# Side-chain changes in a minibinder against a Ceratopteris Gag protein

The target was a Gag protein from the fern Ceratopteris richardii, possibly a single domain of it. Its site was mostly helical, with aromatic and polar side chains bordered by loops. All structures were modeled, so every outcome and effect on binding below is a prediction, not a measurement.

Target sequence: MANTDGMSQIMSDKMEKTNPHAWRLRMTNFLMGKGYWKYIEGENENAPQLPERNQTTNELRAYEEWNQGAQKVMYWLFVSIQDSMIRHIQDAETPKEAWNSMKLQLKNELHTLEKKGMSTSD

Starting 69-residue binder: MPRSPEEALELASSIATQDEEDQTRGELAELIAGFDERQKRIFRILAKKAIRTSRNTANARIALELLDQ

Computed backbone of the complex, before any changes:
């Protein structure tokens, strides 16, 4: 018999496949702990404005920092979901857009699972 | 020192959006060599996004070249 913590890893994988509310709670806490929740709900939902011409060094730096942070949030979203769900968020313009698309998809999958128990009523 | 798969993908994704120096190709190649197919798929998506959103796209284009090999 294997004497490992593999049961913890299996339980984590099982939760991601069968408990979408746990994913939302876990990711919310993770992003808050990293200080990146502001990309989902807060001041970083949108990129800083960047003029088309004559941008200052500070404007460029602010935009680049936002863009790098947004890419980090997108990375964390991608690694936290099943491969079948990647297509639902891969075209999102912002992390907030991806988050909302993921929430909608998980909600739809939950409703589908609940309907699987429904039978033809009399 | 070996990185975890999550650390390697995170570092590669960060590099793709930076104005990095000439040493970037070697570092990206090393990171990508350790990726499984899922990580390569995710990184390709992130690199393509970086090309659309970054001011300097050199690192993101290098990443896509390495992924296409």
């Amino acid at each position: 018999m294997a004497n490992t913590d593999g049961m913890s890893q299996i339980m984590s994988d099982k939760m991601e496949k069968t408990n979408p509310h746990a994913w939302r709670l876990r990711m919310t806490n993770f992003l808050m702990g990293k200080g990146y929740w502001k990309y989902i709900e807060g001041e970083n939902e949108n990129a800083p404005q960047l003029p088309e011409r004559n941008q200052t060094t500070n404007e460029l730096r602010a935009y680049e920092e936002w863009n790098q942070g947004a890419q980090k949030v997108m990375y964390w979203l991608f690694v936290s979901i099943q491969d079948s769900m990647i297509r639902h968020i891969q075209d999102a313009e912002t992390p907030k857009e991806a988050w909302n698309s993921m929430k909608l998809q998980l909600k739809n999958e939950l409703h589908t699972l609940e309907k699987k128990g429904m039978s033809t009523s009399d | 020192m070996p990185r975890s798969p999550e650390e390697a993908l995170e570092l590669a994704s960060s590099i793709a959006t930076q104005d990095e120096e000439d040493q970037t190709r070697g570092e990206l190649a090393e990171l990508i060599a350790g990726f499984d197919e899922r990580q390569k798929r995710i990184f390709r998506i992130l690199a393509k996004k970086a090309i659309r959103t970054s001011r300097n796209t050199a690192n993101a284009r290098i990443a896509l070249e390495l992924l296409d090999q």

The binder's first helix lay against target Tyr75 and Gln71, while its third ran across the site from Asp83 to Asn67. Each variant carried one change to the binder and was compared with the parent, the best design up to that point.

## The third helix

The first variant had alanine in place of Lys49, a third-helix residue that packed against target Gln71 and Met74 and hydrogen-bonded to the Ala92 backbone. It came out behind in the prediction. Alanine only grazed Gln71, and was presumably too short to replace either the packing or the bond.

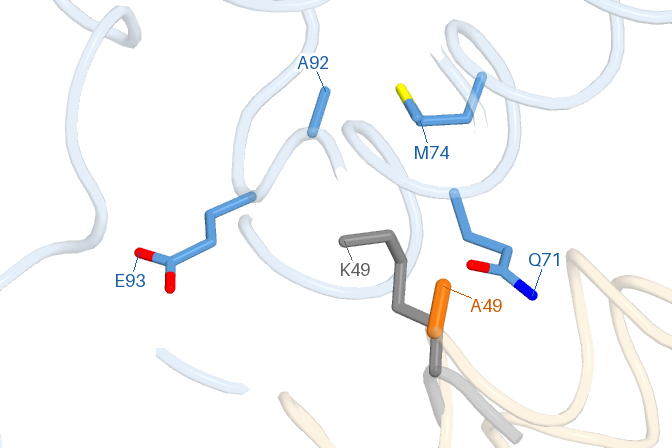
Alanine in place of Lys49 near target Gln71, Met74, Ala92 and Glu93, with the old side chain gray, the new one orange and target residues blue. Dashes in these pictures mark polar contacts in a single prediction; the text counts only contacts that most of the models share.

Tyrosine was tried in place of Arg41, which lay on the same helix and scarcely touched target Asp83. The change was predicted to be neutral and was not kept. The ring packed on target Ile86, but binder Arg38 stopped packing on Asp83, perhaps offsetting the gain.

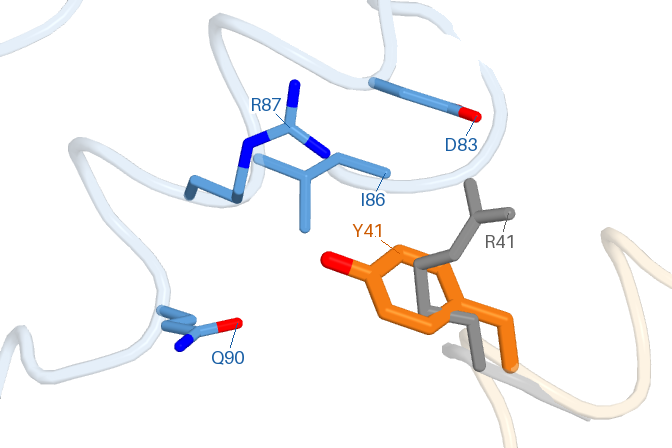
Tyrosine in place of Arg41, with target Asp83, Ile86, Arg87 and Gln90.

Proline in place of Ala50 altered a third-helix residue in slight contact with target Gln71. This was computed to be strongly unfavorable. Proline only brushed target Tyr63, the binder shifted, and its Glu6, Leu9 and Glu10 lost their contacts with Tyr75. Lacking a backbone NH, proline probably distorted the helix.

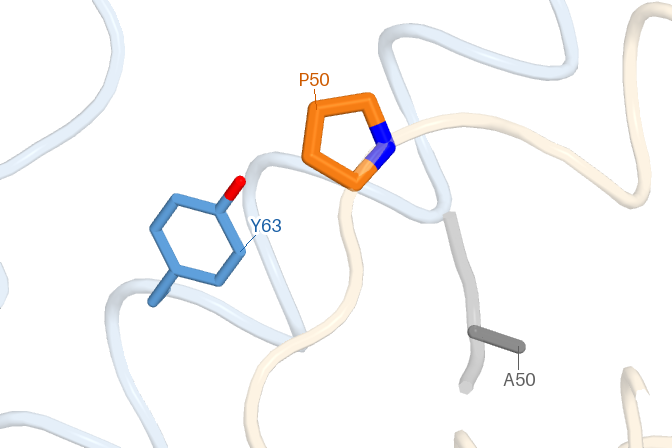
Proline in place of Ala50 near target Tyr63, with the old binder overlaid on the new pose.

Arginine in place of Lys49 revisited the side chain that spanned target Gln71, Met74 and Ala92. It was predicted to boost binding, and this variant became the parent. Arginine kept those contacts and added hydrogen bonds to Gln71 and the Glu93 backbone, while binder Thr17 gained contacts with Gln68 and Gln71. Its guanidinium group, with several hydrogen-bond donors, likely suited the loop's carbonyl oxygens.

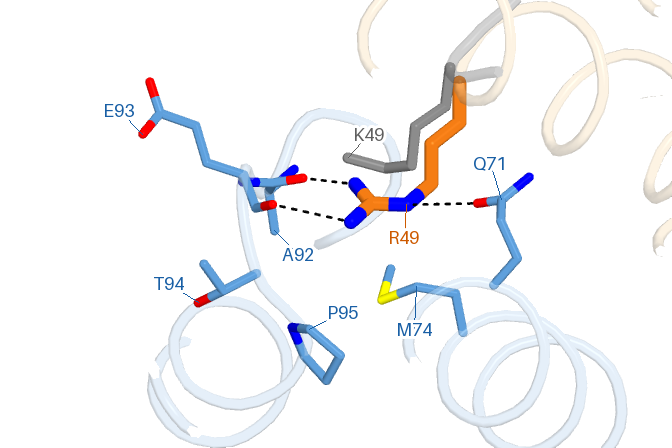
Arginine in place of Lys49, with target Gln71, Met74 and Ala92 to Pro95.

## The loops and the contacts around Gln71 and Asp83

Glycine in place of Asp19 removed a loop side chain that packed against the like-charged target Glu64. The prediction was essentially unchanged, and the parent stood. Glycine made no lasting contact, so relief from repulsion may have balanced the lost packing.

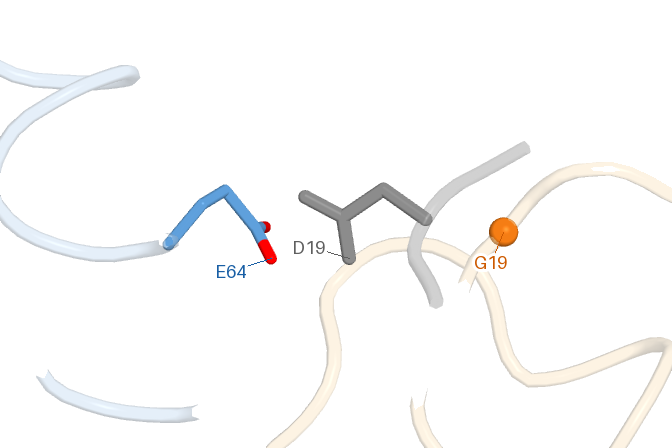
Glycine in place of Asp19, beside target Glu64.

With isoleucine in place of Arg49, the change fell on the residue bonded to target Gln71 and the backbone of Ala92 and Glu93. It was predicted to be deleterious. Isoleucine packed on target Phe78 instead, which apparently did not compensate for the missing hydrogen bonds.

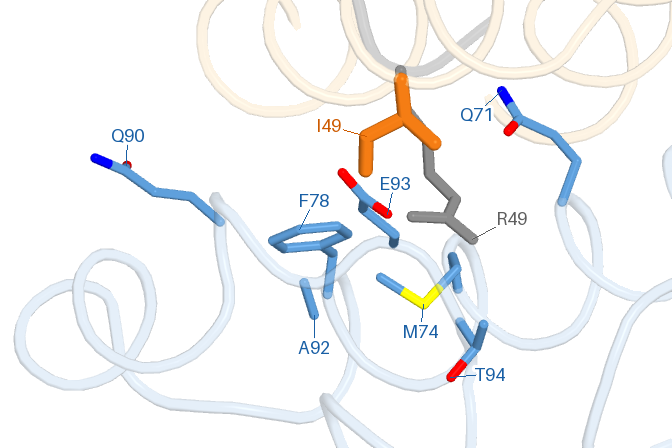
Isoleucine in place of Arg49, with target Gln71, Met74, Phe78, Gln90 and Ala92 to Thr94.

Another variant had methionine in place of Arg38. Though close to the target's positive Lys14, this third-helix arginine formed a salt bridge with Asp83 and hydrogen bonds to the backbone of Phe78 and Ile81. The change was computed to be unfavorable. Methionine merely packed on Asp83, suggesting that the polar contacts outweighed any repulsion from Lys14.

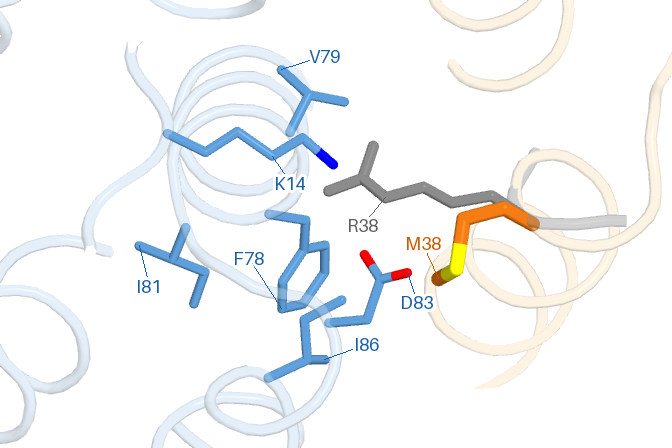
Methionine in place of Arg38, with target Lys14, Phe78, Val79, Ile81, Asp83 and Ile86.

Asparagine was placed in the loop after the third helix, in place of Ser54, which hydrogen-bonded to target Asn67. The variant came out behind in the prediction, although the bond persisted. Binder Thr17 lost its contacts with Gln68 and Gln71, but the local contacts offered no clear explanation.

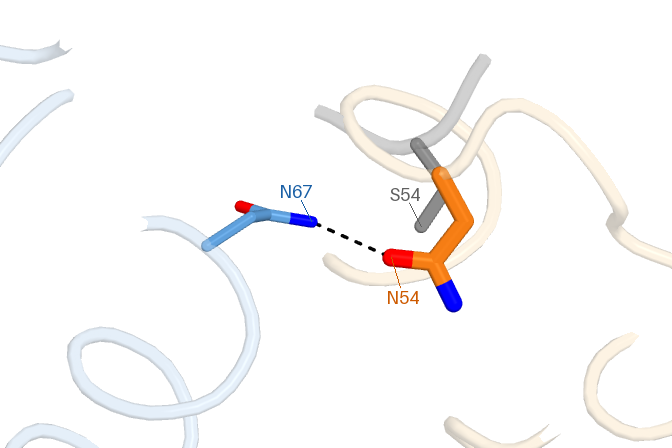
Asparagine in place of Ser54, beside target Asn67.

In the first helix, glycine was tried in place of Ser14, whose side chain and backbone hydrogen-bonded to target Gln68. The predicted effect was neutral, so serine stayed. Glycine hardly touched Gln68, and the helix traded some contacts for others around target Tyr75, suggesting that the serine's bonds were dispensable.

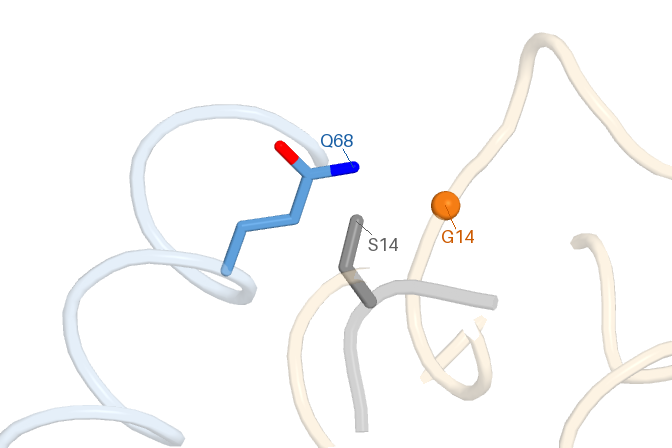
Glycine in place of Ser14 near target Gln68, with the old binder overlaid on the new pose.

## The aromatic patch and the Ala92 loop

Glutamate in place of Leu46 changed a third-helix residue packed against target Met74, Tyr75 and Phe78, with a backbone bond to Gln71. This was predicted to diminish binding. Glutamate added hydrogen bonds to Gln71 and the Tyr75 backbone but lost Met74, and binder Arg49 lost its bond to Ala92. Burying a charge in this nonpolar patch probably cost more than the new bonds returned.

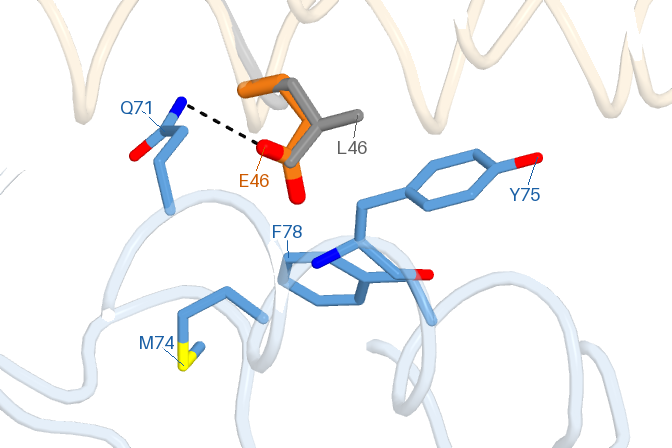
Glutamate in place of Leu46, with target Gln71, Met74, Tyr75 and Phe78.

Tyrosine in place of Arg49 put a ring where arginine had linked target Gln71 to the Ala92 loop. The result was computed to be unfavorable. Tyrosine packed on Gln71, Met74 and Glu93 without hydrogen bonding, so bulk alone seemed insufficient.

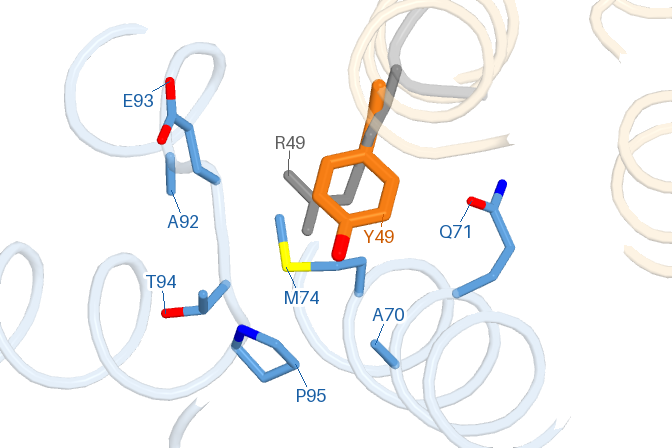
Tyrosine in place of Arg49, with target Ala70, Gln71, Met74 and Ala92 to Pro95.

Glutamine in place of Arg49 offered the same target residues a shorter, uncharged donor. This variant came out far behind in the prediction. It retained Met74 packing and the Ala92 bond but lost Gln71 and Glu93. Reduced reach and charge may have contributed, though the contacts did not explain why the decline was so large.

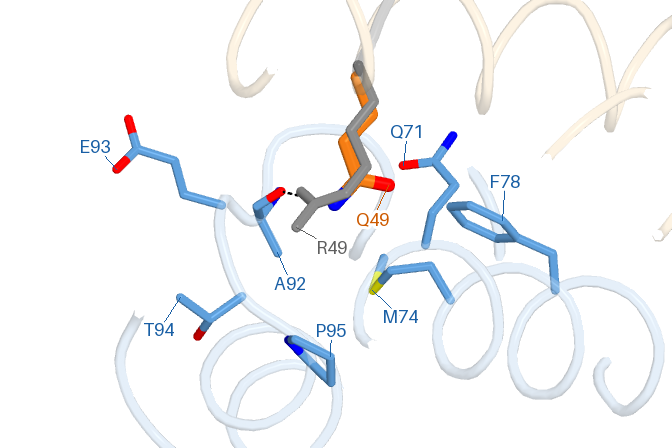
Glutamine in place of Arg49, with target Gln71, Met74, Phe78 and Ala92 to Pro95.

Tyrosine was also tried in place of Ile42, which packed from the third helix onto target Phe78, Val79 and Ile86. The change was predicted to be neutral and was not carried forward. Tyrosine gave up Val79, kept the other two and hydrogen-bonded to Asp83, apparently an even exchange.

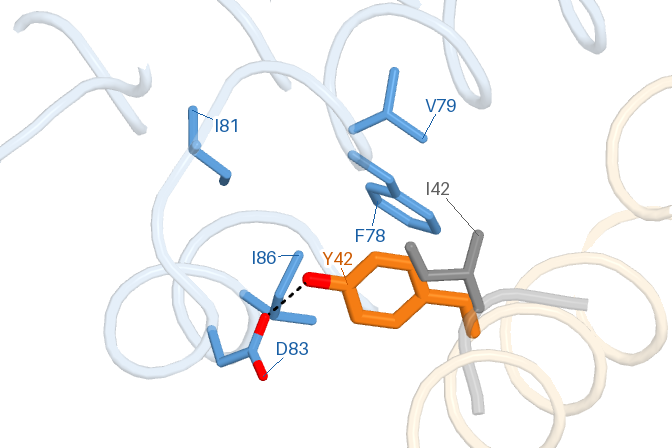
Tyrosine in place of Ile42, with target Phe78, Val79, Ile81, Asp83 and Ile86.

## The Asp83 edge and the Gln71 region

Phenylalanine in place of Arg38 altered the residue paired with target Asp83 and the nearby backbone. It was predicted to be deleterious. The ring only packed on Asp83, and binder Arg41 exchanged the salt bridge it made with Asp83 in this parent for a backbone bond. Leaving the carboxylate unpaired was the likely cost.

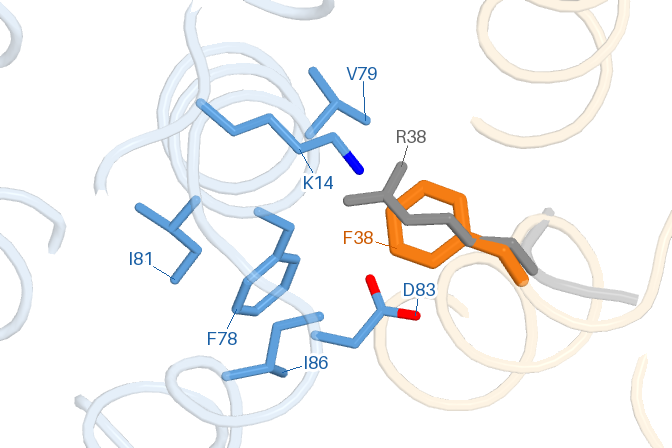
Phenylalanine in place of Arg38, with target Lys14, Phe78, Val79, Ile81, Asp83 and Ile86.

Lysine in place of Ser13 lengthened a first-helix side chain that barely reached target Gln71. The change was computed to be unfavorable. Lysine packed on target Tyr75, while binder Glu6 and Glu10 lost their hold on that residue, possibly crowded away.

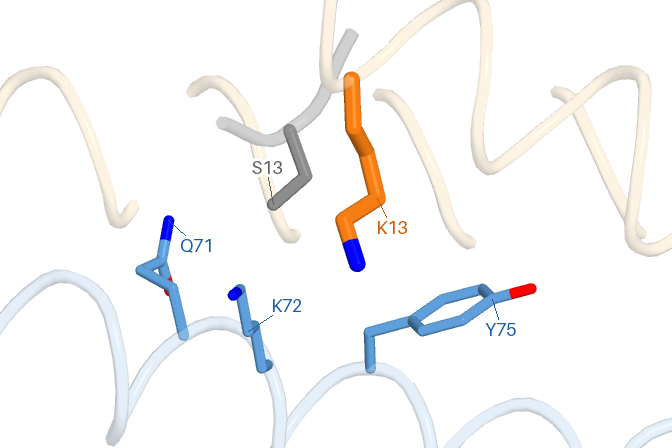
Lysine in place of Ser13, with target Gln71, Lys72 and Tyr75.

Aspartate in place of Arg49 reversed the charge of the residue that contacted target Gln71, Met74, Ala92 and Glu93. It was predicted to diminish binding sharply, and no reliable bound arrangement emerged. A short carboxylate would be expected neither to reach the loop nor to donate bonds to its carbonyls.

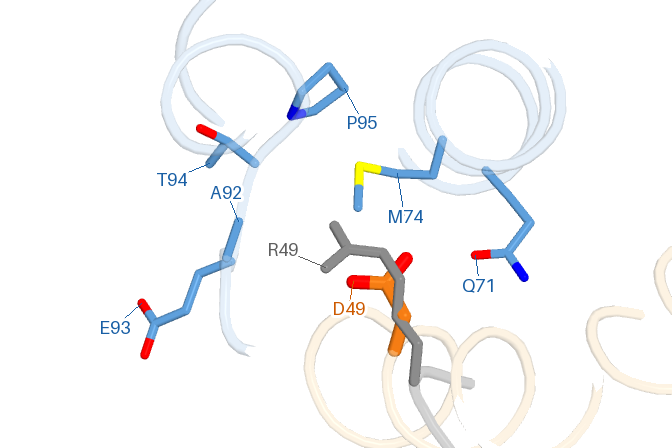
Aspartate in place of Arg49, with target Gln71, Met74 and Ala92 to Pro95.

Isoleucine in place of Arg38 brought a branched side chain to the position that bonded target Asp83, Phe78 and Ile81. The variant came out behind in the prediction. Only packing on Asp83 remained, and binder Arg41 again lost its salt bridge. Like methionine and phenylalanine, isoleucine evidently could not replace the polar contacts.

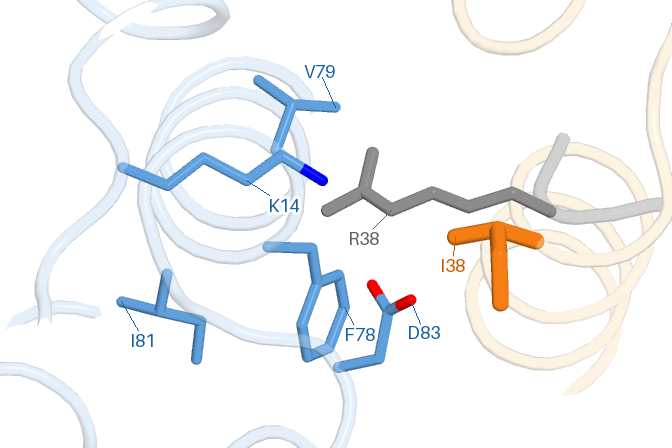
Isoleucine in place of Arg38, with target Lys14, Phe78, Val79, Ile81 and Asp83.

Tryptophan was tried in place of Arg41, which shared target Asp83 with binder Arg38 through a salt bridge of its own. This was predicted to be beneficial, and the change was kept. The indole packed on target Asp83, Ile86 and Arg87 while Arg38 maintained its salt bridge. Broader coverage may explain the gain, since tyrosine, tested on the earlier parent, had packed only on Ile86.

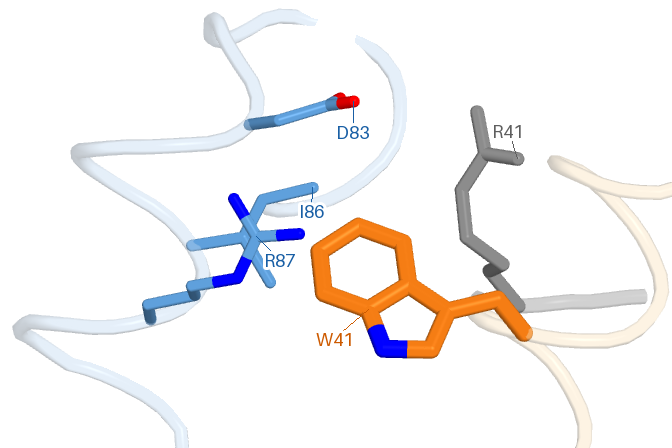
Tryptophan in place of Arg41, with target Asp83, Ile86 and Arg87.

## What the predictions favored at this site

The best design carried arginine in place of Lys49 and tryptophan in place of Arg41. It came out far ahead of the starting binder in the prediction, with a confidently modeled interface.

Final sequence: MPRSPEEALELASSIATQDEEDQTRGELAELIAGFDERQKWIFRILAKRAIRTSRNTANARIALELLDQ

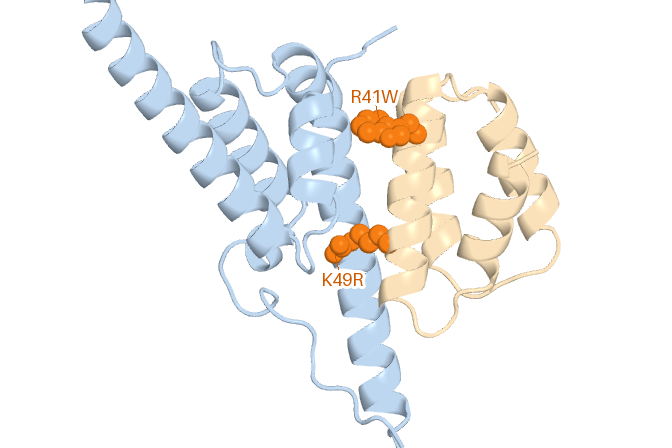
The final complex, with the target pale blue, the binder pale orange and side chains that differ from the start as orange spheres.

The predictions favored a third helix with nonpolar packing between two arginines. Binder position 49 preferred a long, positive donor reaching target Gln71 and the Ala92–Glu93 backbone, and position 38 preferred arginine against Asp83. Between them, leucine at 46 suited target Met74, Tyr75 and Phe78, position 42 accepted isoleucine or tyrosine, and a broad aromatic at 41 covered Ile86 and Arg87. Binder Ser14 and Asp19 tolerated glycine without predicted gain.

The predictions argued against short, uncharged or acidic residues at binder position 49, nonpolar replacements at 38, glutamate at 46 and proline at 50. They also favored keeping the small serines at 13 and 54 over lysine and asparagine, respectively.